We began with a nanobody modelled against the helices of a four helix bundle protein from the Bacteroidota/Chlorobiota group.

Here is the target: MRDFKKFVVWQLSHSLVLNIYQVTKNFPKEEIFGLTSQIRRSFASISYNISEGAGRVSEKEFANFINIALGSSNEAENQLLLAKDLGYISQDDFEILNNDLILIKKQLVSLRNKLIK

And here is the starting nanobody: QVQLQESGGGLVQAGGSLRLSCTTSGFPIVIIAVSWFRQAPGEEREFVGAIKRLGGRTYYADSVKGRFTISRDNAKNTFYLQMNSLKTEDTAVYYCAALTPGGKHYDEPEEMAYWGQGTQVTVSS

The two are predicted to dock like this:
Amino acid sequence: MRDFKKFVVWQLSHSLVLNIYQVTKNFPKEEIFGLTSQIRRSFASISYNISEGAGRVSEKEFANFINIALGSSNEAENQLLLAKDLGYISQDDFEILNNDLILIKKQLVSLRNKLIK
Amino acid sequence: QVQLQESGGGLVQAGGSLRLSCTTSGFPIVIIAVSWFRQAPGEEREFVGAIKRLGGRTYYADSVKGRFTISRDNAKNTFYLQMNSLKTEDTAVYYCAALTPGGKHYDEPEEMAYWGQGTQVTVSS
């Protein structure tokens, strides 16, 4: 049985979720049930799908969950852009978070490629 | 894991300026803050200043406020310590260090997860 905590991409995704929770504390209150909840869910879904896939028996099943995580990462990127354009996060913080997300996407693609070979 | 490398140390006359660099590599996503410490011979490591990775808020020891400025270049994964109006008592080995999750205080050396090798700054009269 795989231990999801040993995957570097999970560790990085978990760190990114923590950063998103900190950044979104400063979003306007009217976003609590809007962008705040949506962006937290999308970023968390990346790490959740890595852990769910790691618990599956086959590598094909694991790769399917990595594909779901990749989809969530694209939704998360869109939400970062929206947060920046609405002025909820600074340009500097957007660049930091977006680069972190790009790194995670590359790691997810690399993992998926290993699993489908 | 994170790797830190200082550069920019050297000999400078009192009243002069020097800029130190701290280049990060590995997985900087885990860094909460980068802190600068210094150590003179026979003394404990002393907090100099820090910068939060997100938000970019800076903090300075009273002994360097107004003279030292911390900044960063995100494209180069590099943090800077600009030291102006240098005094002979600023002579020390300067270290950059990274605070990661699990540590709480940017000004406590024992809470840093990763350290650079250090760079010597010598201020002559």

I'll number residues sequentially along each chain, without an antibody scheme. In the binder's CDR1 loop, Phe27 lay against target Val8, Leu12 and Leu103, and Ile29 against target Leu12, Leu16 and Asp100. In CDR2, Arg53 rested on target Ile96 and formed a salt bridge with Asp100. Binder Leu54 met target Asn19, Asp93, Ile96 and Leu97, while the backbone of binder Gly55 hydrogen-bonded to that same Asp93. From the framework, Asn74 also leaned on target Ile96.

The structures were all computed rather than measured, as was every verdict on whether a mutation helped, hurt or made no difference. Each mutant was built on, and compared with, the best design so far, which I'll call the current lead.

## Mutant 1: F27Y and I29V

The pair F27Y and I29V was predicted to boost binding. Tyr27 kept the phenylalanine's contacts and added a hydrogen bond to target Gln107, something its hydroxyl group allows. The smaller Val29 retained the isoleucine's partners, picked up target Ser15 and made a backbone hydrogen bond to target Asn19. Either mutation could have supplied the gain, and both went into the current lead.

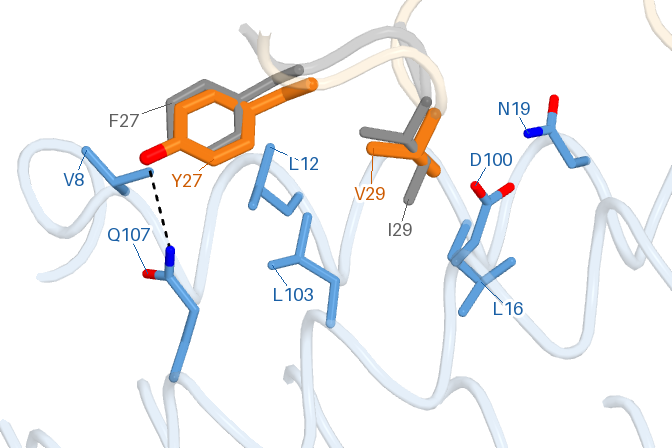
F27Y and I29V near target Leu12, Asn19 and Gln107, with old side chains in gray, new ones in orange and target residues in blue. In every panel, a dashed line is a polar contact in that particular model; the description keeps to bonds found in a majority of the models.

## Mutant 2: Y27L and V29F

Combining Y27L with V29F gave a far poorer predicted binder. Leu27 held on to target Leu12 alone, while Phe29 traded target Ser15 and Leu16 for Leu103 and Ile104. Farther away, binder Gln1 lost its hydrogen bond to target Gln11, and binder Arg53 and Pro101 left target Ile96 and Leu18, respectively. Moving the aromatic ring two positions along may have unsettled the whole fit.

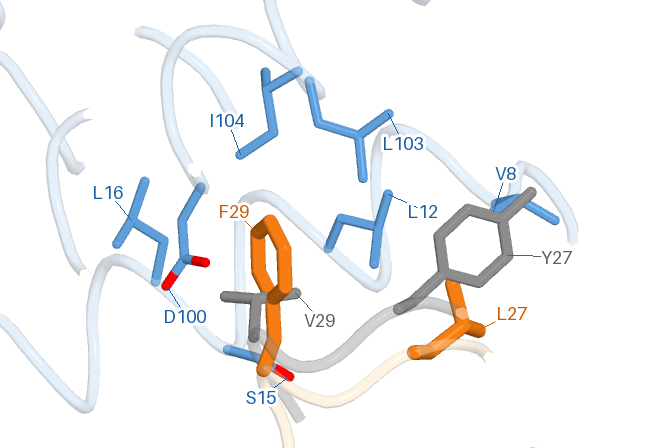
Y27L and V29F among target Val8, Leu12, Leu16, Leu103 and Ile104.

## Mutant 3: Y27R

For Y27R, the predicted effect was strongly negative. The tyrosine had covered target Val8, Leu12 and Leu103, but the arginine mutant could not be placed reliably, so I have no new contacts to describe. A charged group plausibly made a poor substitute for a ring on so greasy a patch.

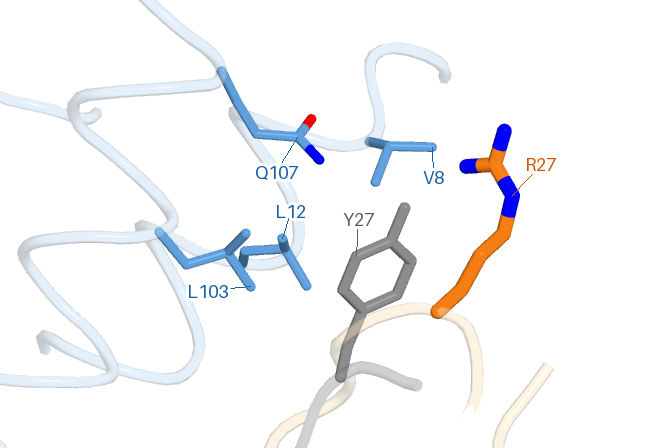
Y27R, laid onto the current lead's pose, beside target Val8, Leu12, Leu103 and Gln107.

## Mutant 4: Y27F and V29L

Together, Y27F and V29L were predicted to diminish binding. Phe27 preserved the ring's packing but could not hydrogen-bond to target Gln107, and Leu29 lost touch with target Leu16. The bond from binder Gln1 to target Gln11 went too. The setback was milder than in mutant 2, perhaps because these substitutions were more conservative, but we cannot divide the blame between them.

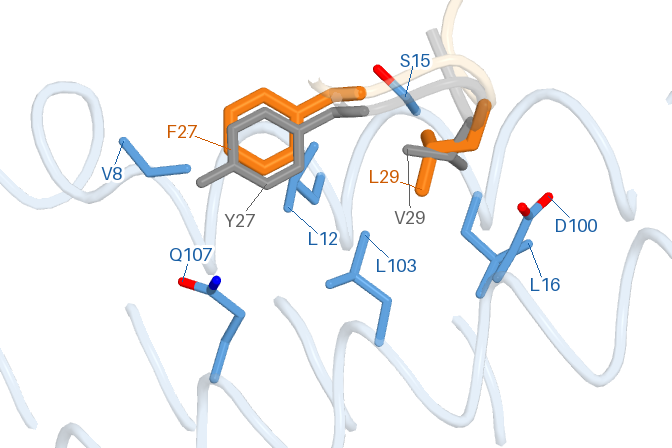
Y27F and V29L with target Leu12, Ser15, Leu16, Leu103 and Gln107.

## Mutant 5: V29H

On its own, V29H made a much poorer predicted binder. Histidine kept target Leu12, Asp100 and the backbone bond to Asn19, but gave up Ser15 and Leu16, and binder Gln1 again parted from target Gln11. I would infer that a larger, polar ring could not settle where the compact valine had.

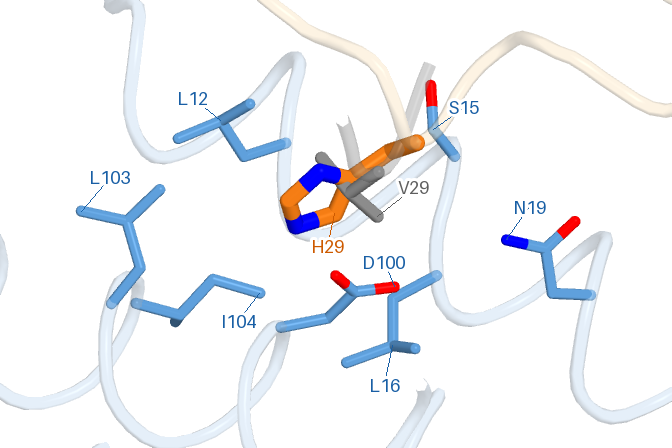
V29H amid target Leu12, Ser15, Leu16, Asn19 and Asp100.

## Mutant 6: L54Y

Over in CDR2, L54Y was predicted to diminish binding sharply. Yet tyrosine kept all of the leucine's partners, reached target Val23, and hydrogen-bonded to target Asn19 and Asp100. The contacts do not explain this result. The ring may have been too bulky, or its hydroxyl costly to bury, and you can see why extra contacts alone are an unsafe guide.

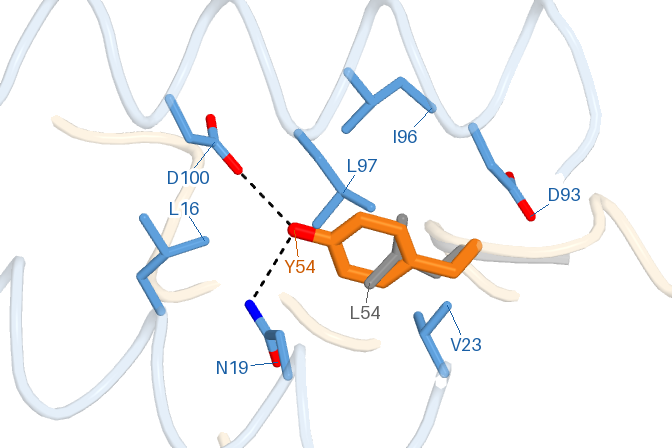
L54Y alongside target Asn19, Val23, Asp93, Ile96, Leu97 and Asp100.

## Mutant 7: R53Y

Next door, R53Y had a large negative predicted effect. Arginine had laid its long side chain on target Ile96 and paired its charge with Asp100. With tyrosine, no trustworthy arrangement of the complex emerged. A neutral ring cannot form a salt bridge, which may have been the trouble.

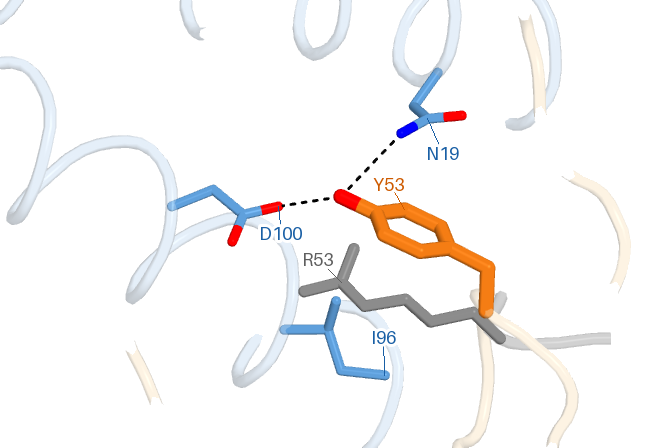
R53Y near target Asn19, Ile96 and Asp100.

## Mutant 8: V30L

Back in CDR1, V30L produced a better predicted binder. Valine had only grazed target Leu12 and Ser15, whereas leucine packed properly against Leu12, so its longer hydrophobic reach probably helped. Elsewhere, binder Pro101 gained contact with target Ser15, and binder Arg53 came off target Ile96. Leu30 joined Tyr27 and Val29 in the current lead.

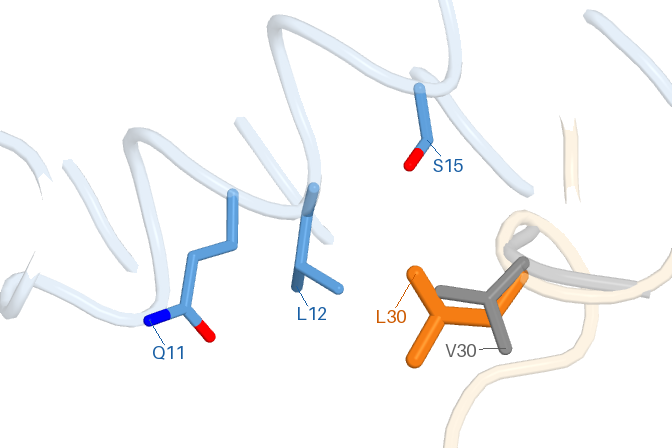
V30L facing target Gln11, Leu12 and Ser15.

## Mutant 9: V29I

Restoring the starting residue with V29I was predicted to diminish binding. Isoleucine reached target Ile104 but lost Ser15 and the backbone hydrogen bond to Asn19. This isolated one half of our first mutant: valine was preferred, at least in this background. Apparently even one extra carbon altered how the loop sat.

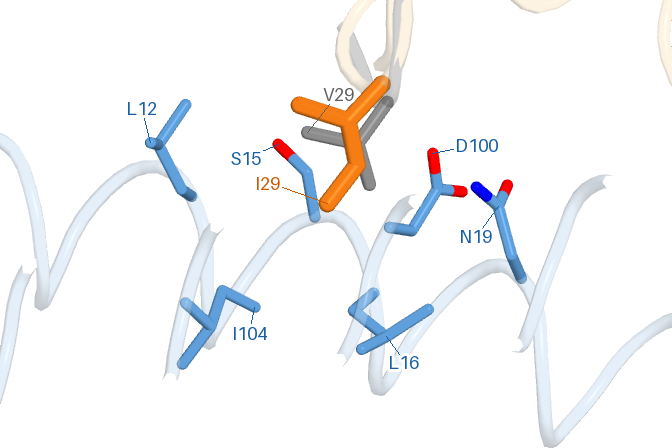
V29I with target Leu12, Ser15, Leu16, Asn19 and Ile104.

## Mutant 10: I32D

The predicted effect of I32D was positive. Both side chains merely brushed target Asn19, and binder Val29 actually lost its backbone bond to that residue, so the contacts offer no explanation. One possibility is that a charged group suited the watery edge of the interface better than a hydrophobic one. Asp32 was carried forward in the current lead.

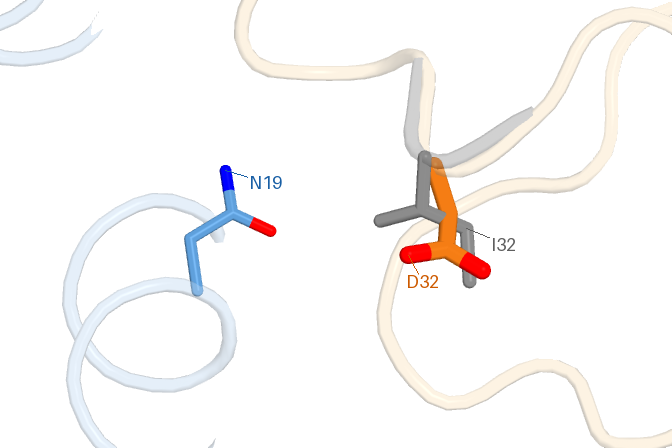
I32D beside target Asn19.

## Mutant 11: R53S and L54R

With R53S and L54R, the nanobody became a far poorer predicted binder. In the current lead, Arg53 paired with target Asp100, and Leu54 nestled among target Asn19, Val23, Asp93, Ile96 and Leu97. The mutant's placement was too uncertain to read. Shifting the arginine along by one presumably sacrificed the salt bridge, the hydrophobic packing, or both.

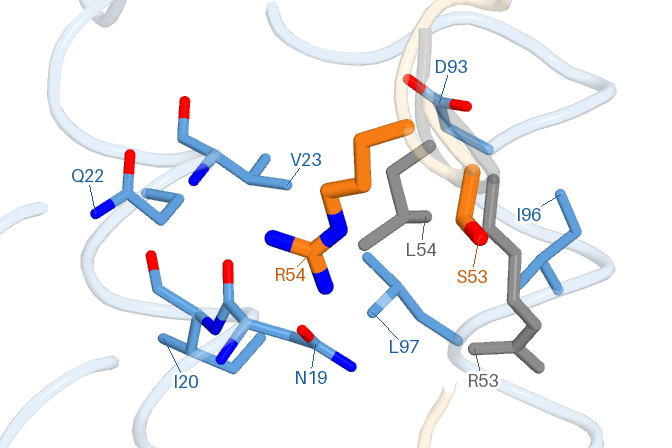
R53S and L54R, superimposed on the current lead's pose, near target Asn19, Val23, Asp93, Ile96 and Leu97.

## Mutant 12: V29N and L30M

Pairing V29N with L30M was predicted to diminish binding greatly. Met30 still lay on target Leu12, as leucine had, but Asn29 lost the valine's contacts with target Ser15 and Leu16. That casts suspicion on the polar asparagine, although neither mutation was tested alone.

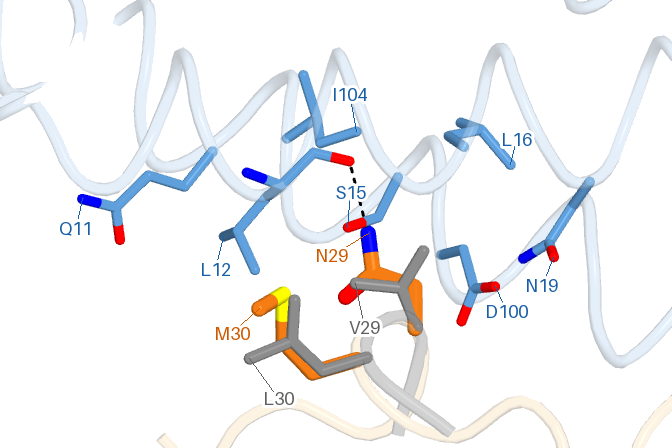
V29N and L30M among target Leu12, Ser15, Leu16 and Asp100.

## Mutant 13: R53K and L54D

For R53K with L54D, the predicted effect was heavily negative. No dependable pose remained to compare with the old salt bridge and leucine packing. Lysine preserved the positive charge, but aspartate would have faced a partly hydrophobic surface and the like charge of target Asp93. That is a plausible cause, though the lysine may also have contributed.

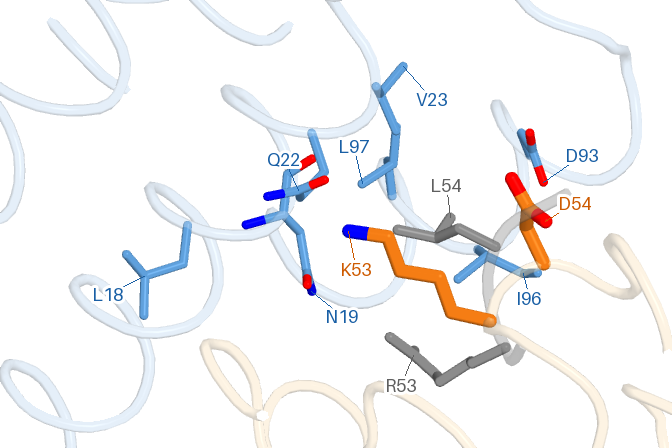
R53K and L54D, overlaid on the current lead's pose, with target Asn19, Val23, Asp93, Ile96 and Leu97.

## Mutant 14: L30V

The reversal L30V left predicted binding about the same. Valine again only skimmed target Leu12 and Ser15, while binder Val29 recovered its backbone bond to target Asn19, perhaps in compensation. So leucine's earlier advantage was no longer evident with Asp32 present. The current lead kept Leu30.

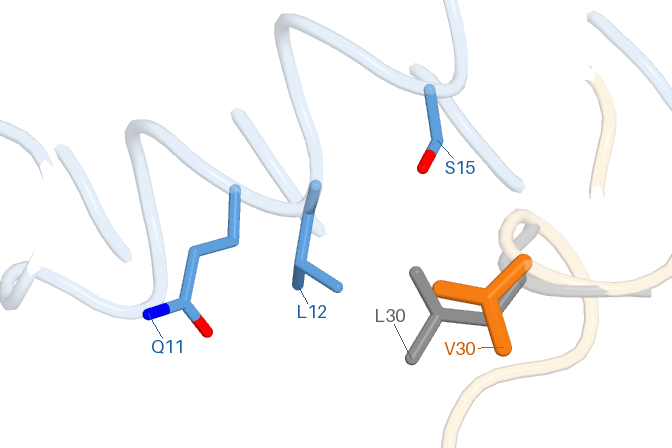
L30V next to target Gln11, Leu12 and Ser15.

## Mutant 15: G102I

In CDR3, G102I had an essentially neutral predicted effect. Glycine had made only glancing contact with target Leu18, and isoleucine did no more. The added side chain seemingly found little to bury itself against, and it was not adopted.

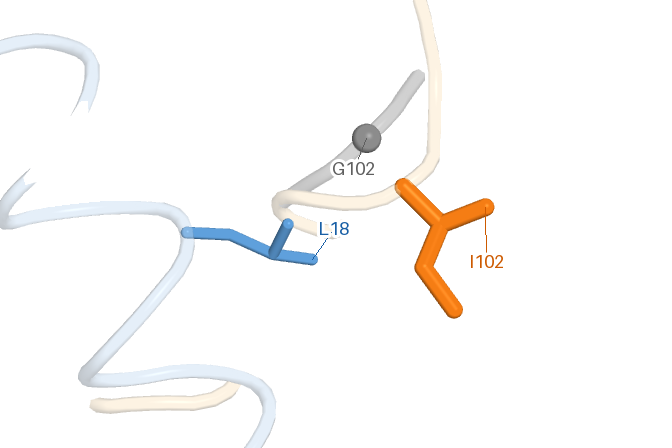
G102I near target Leu18.

## Mutant 16: R53G

The mutation R53G was predicted to diminish binding severely. Glycine left no side chain to pair with target Asp100, and the model could not position this mutant with confidence. Added loop flexibility may have hurt, but the similar result with tyrosine points toward the missing salt bridge. Arg53 stayed.

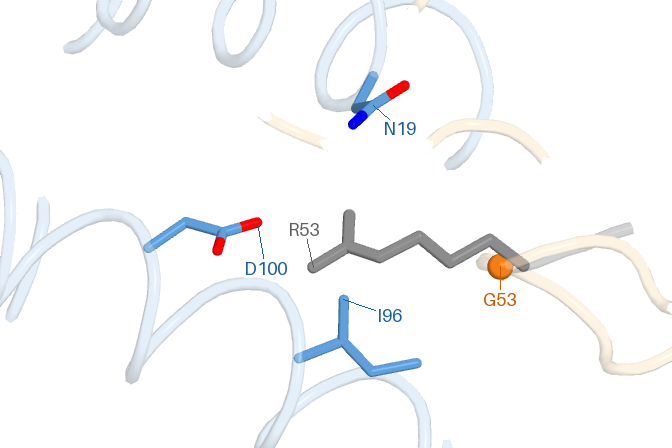
R53G with target Asn19, Ile96 and Asp100.

## What this target wants

The best design overall was mutant 10, carrying F27Y, I29V, V30L and I32D. It was a far better predicted binder than the start, with a confidently modelled interface.

Here is its sequence: QVQLQESGGGLVQAGGSLRLSCTTSGYPVLIDAVSWFRQAPGEEREFVGAIKRLGGRTYYADSVKGRFTISRDNAKNTFYLQMNSLKTEDTAVYYCAALTPGGKHYDEPEEMAYWGQGTQVTVSS

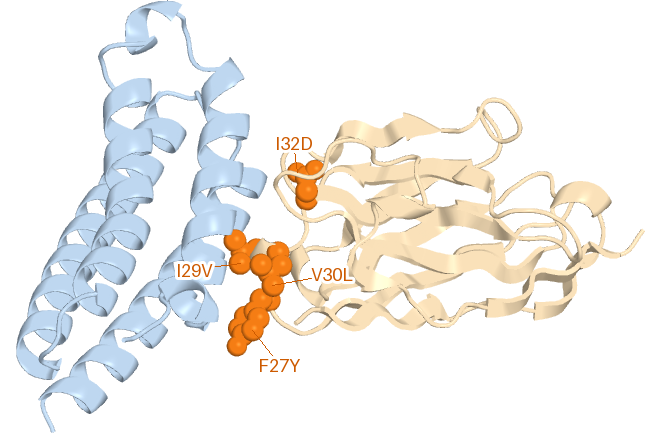
The whole final complex, with the target in pale blue, the binder in pale orange and the side chains that differ from the start as orange spheres.

So what should you take away? In CDR1, the predictions favored an aromatic ring at binder position 27, covering target Val8, Leu12 and Leu103. Tyrosine was retained, though it was never compared with phenylalanine in isolation, and its bond to target Gln107 was absent from the final model. At position 29 they favored a small hydrophobic valine against target Leu12, Ser15, Leu16 and Asp100. Nearby, leucine and valine ultimately served about equally at 30, and aspartate outdid isoleucine at 32.

In CDR2, the predictions favored arginine at 53, paired with target Asp100, and leucine at 54, on the surface around target Val23, Ile96 and Leu97. Binder Gly55, Asn74 and Pro101 completed the interface but were never varied. The things to avoid, by these predictions, were losing the ring at 27, adding bulk or polarity at 29, giving up the arginine at 53, and putting tyrosine or, less certainly, a charge at 54.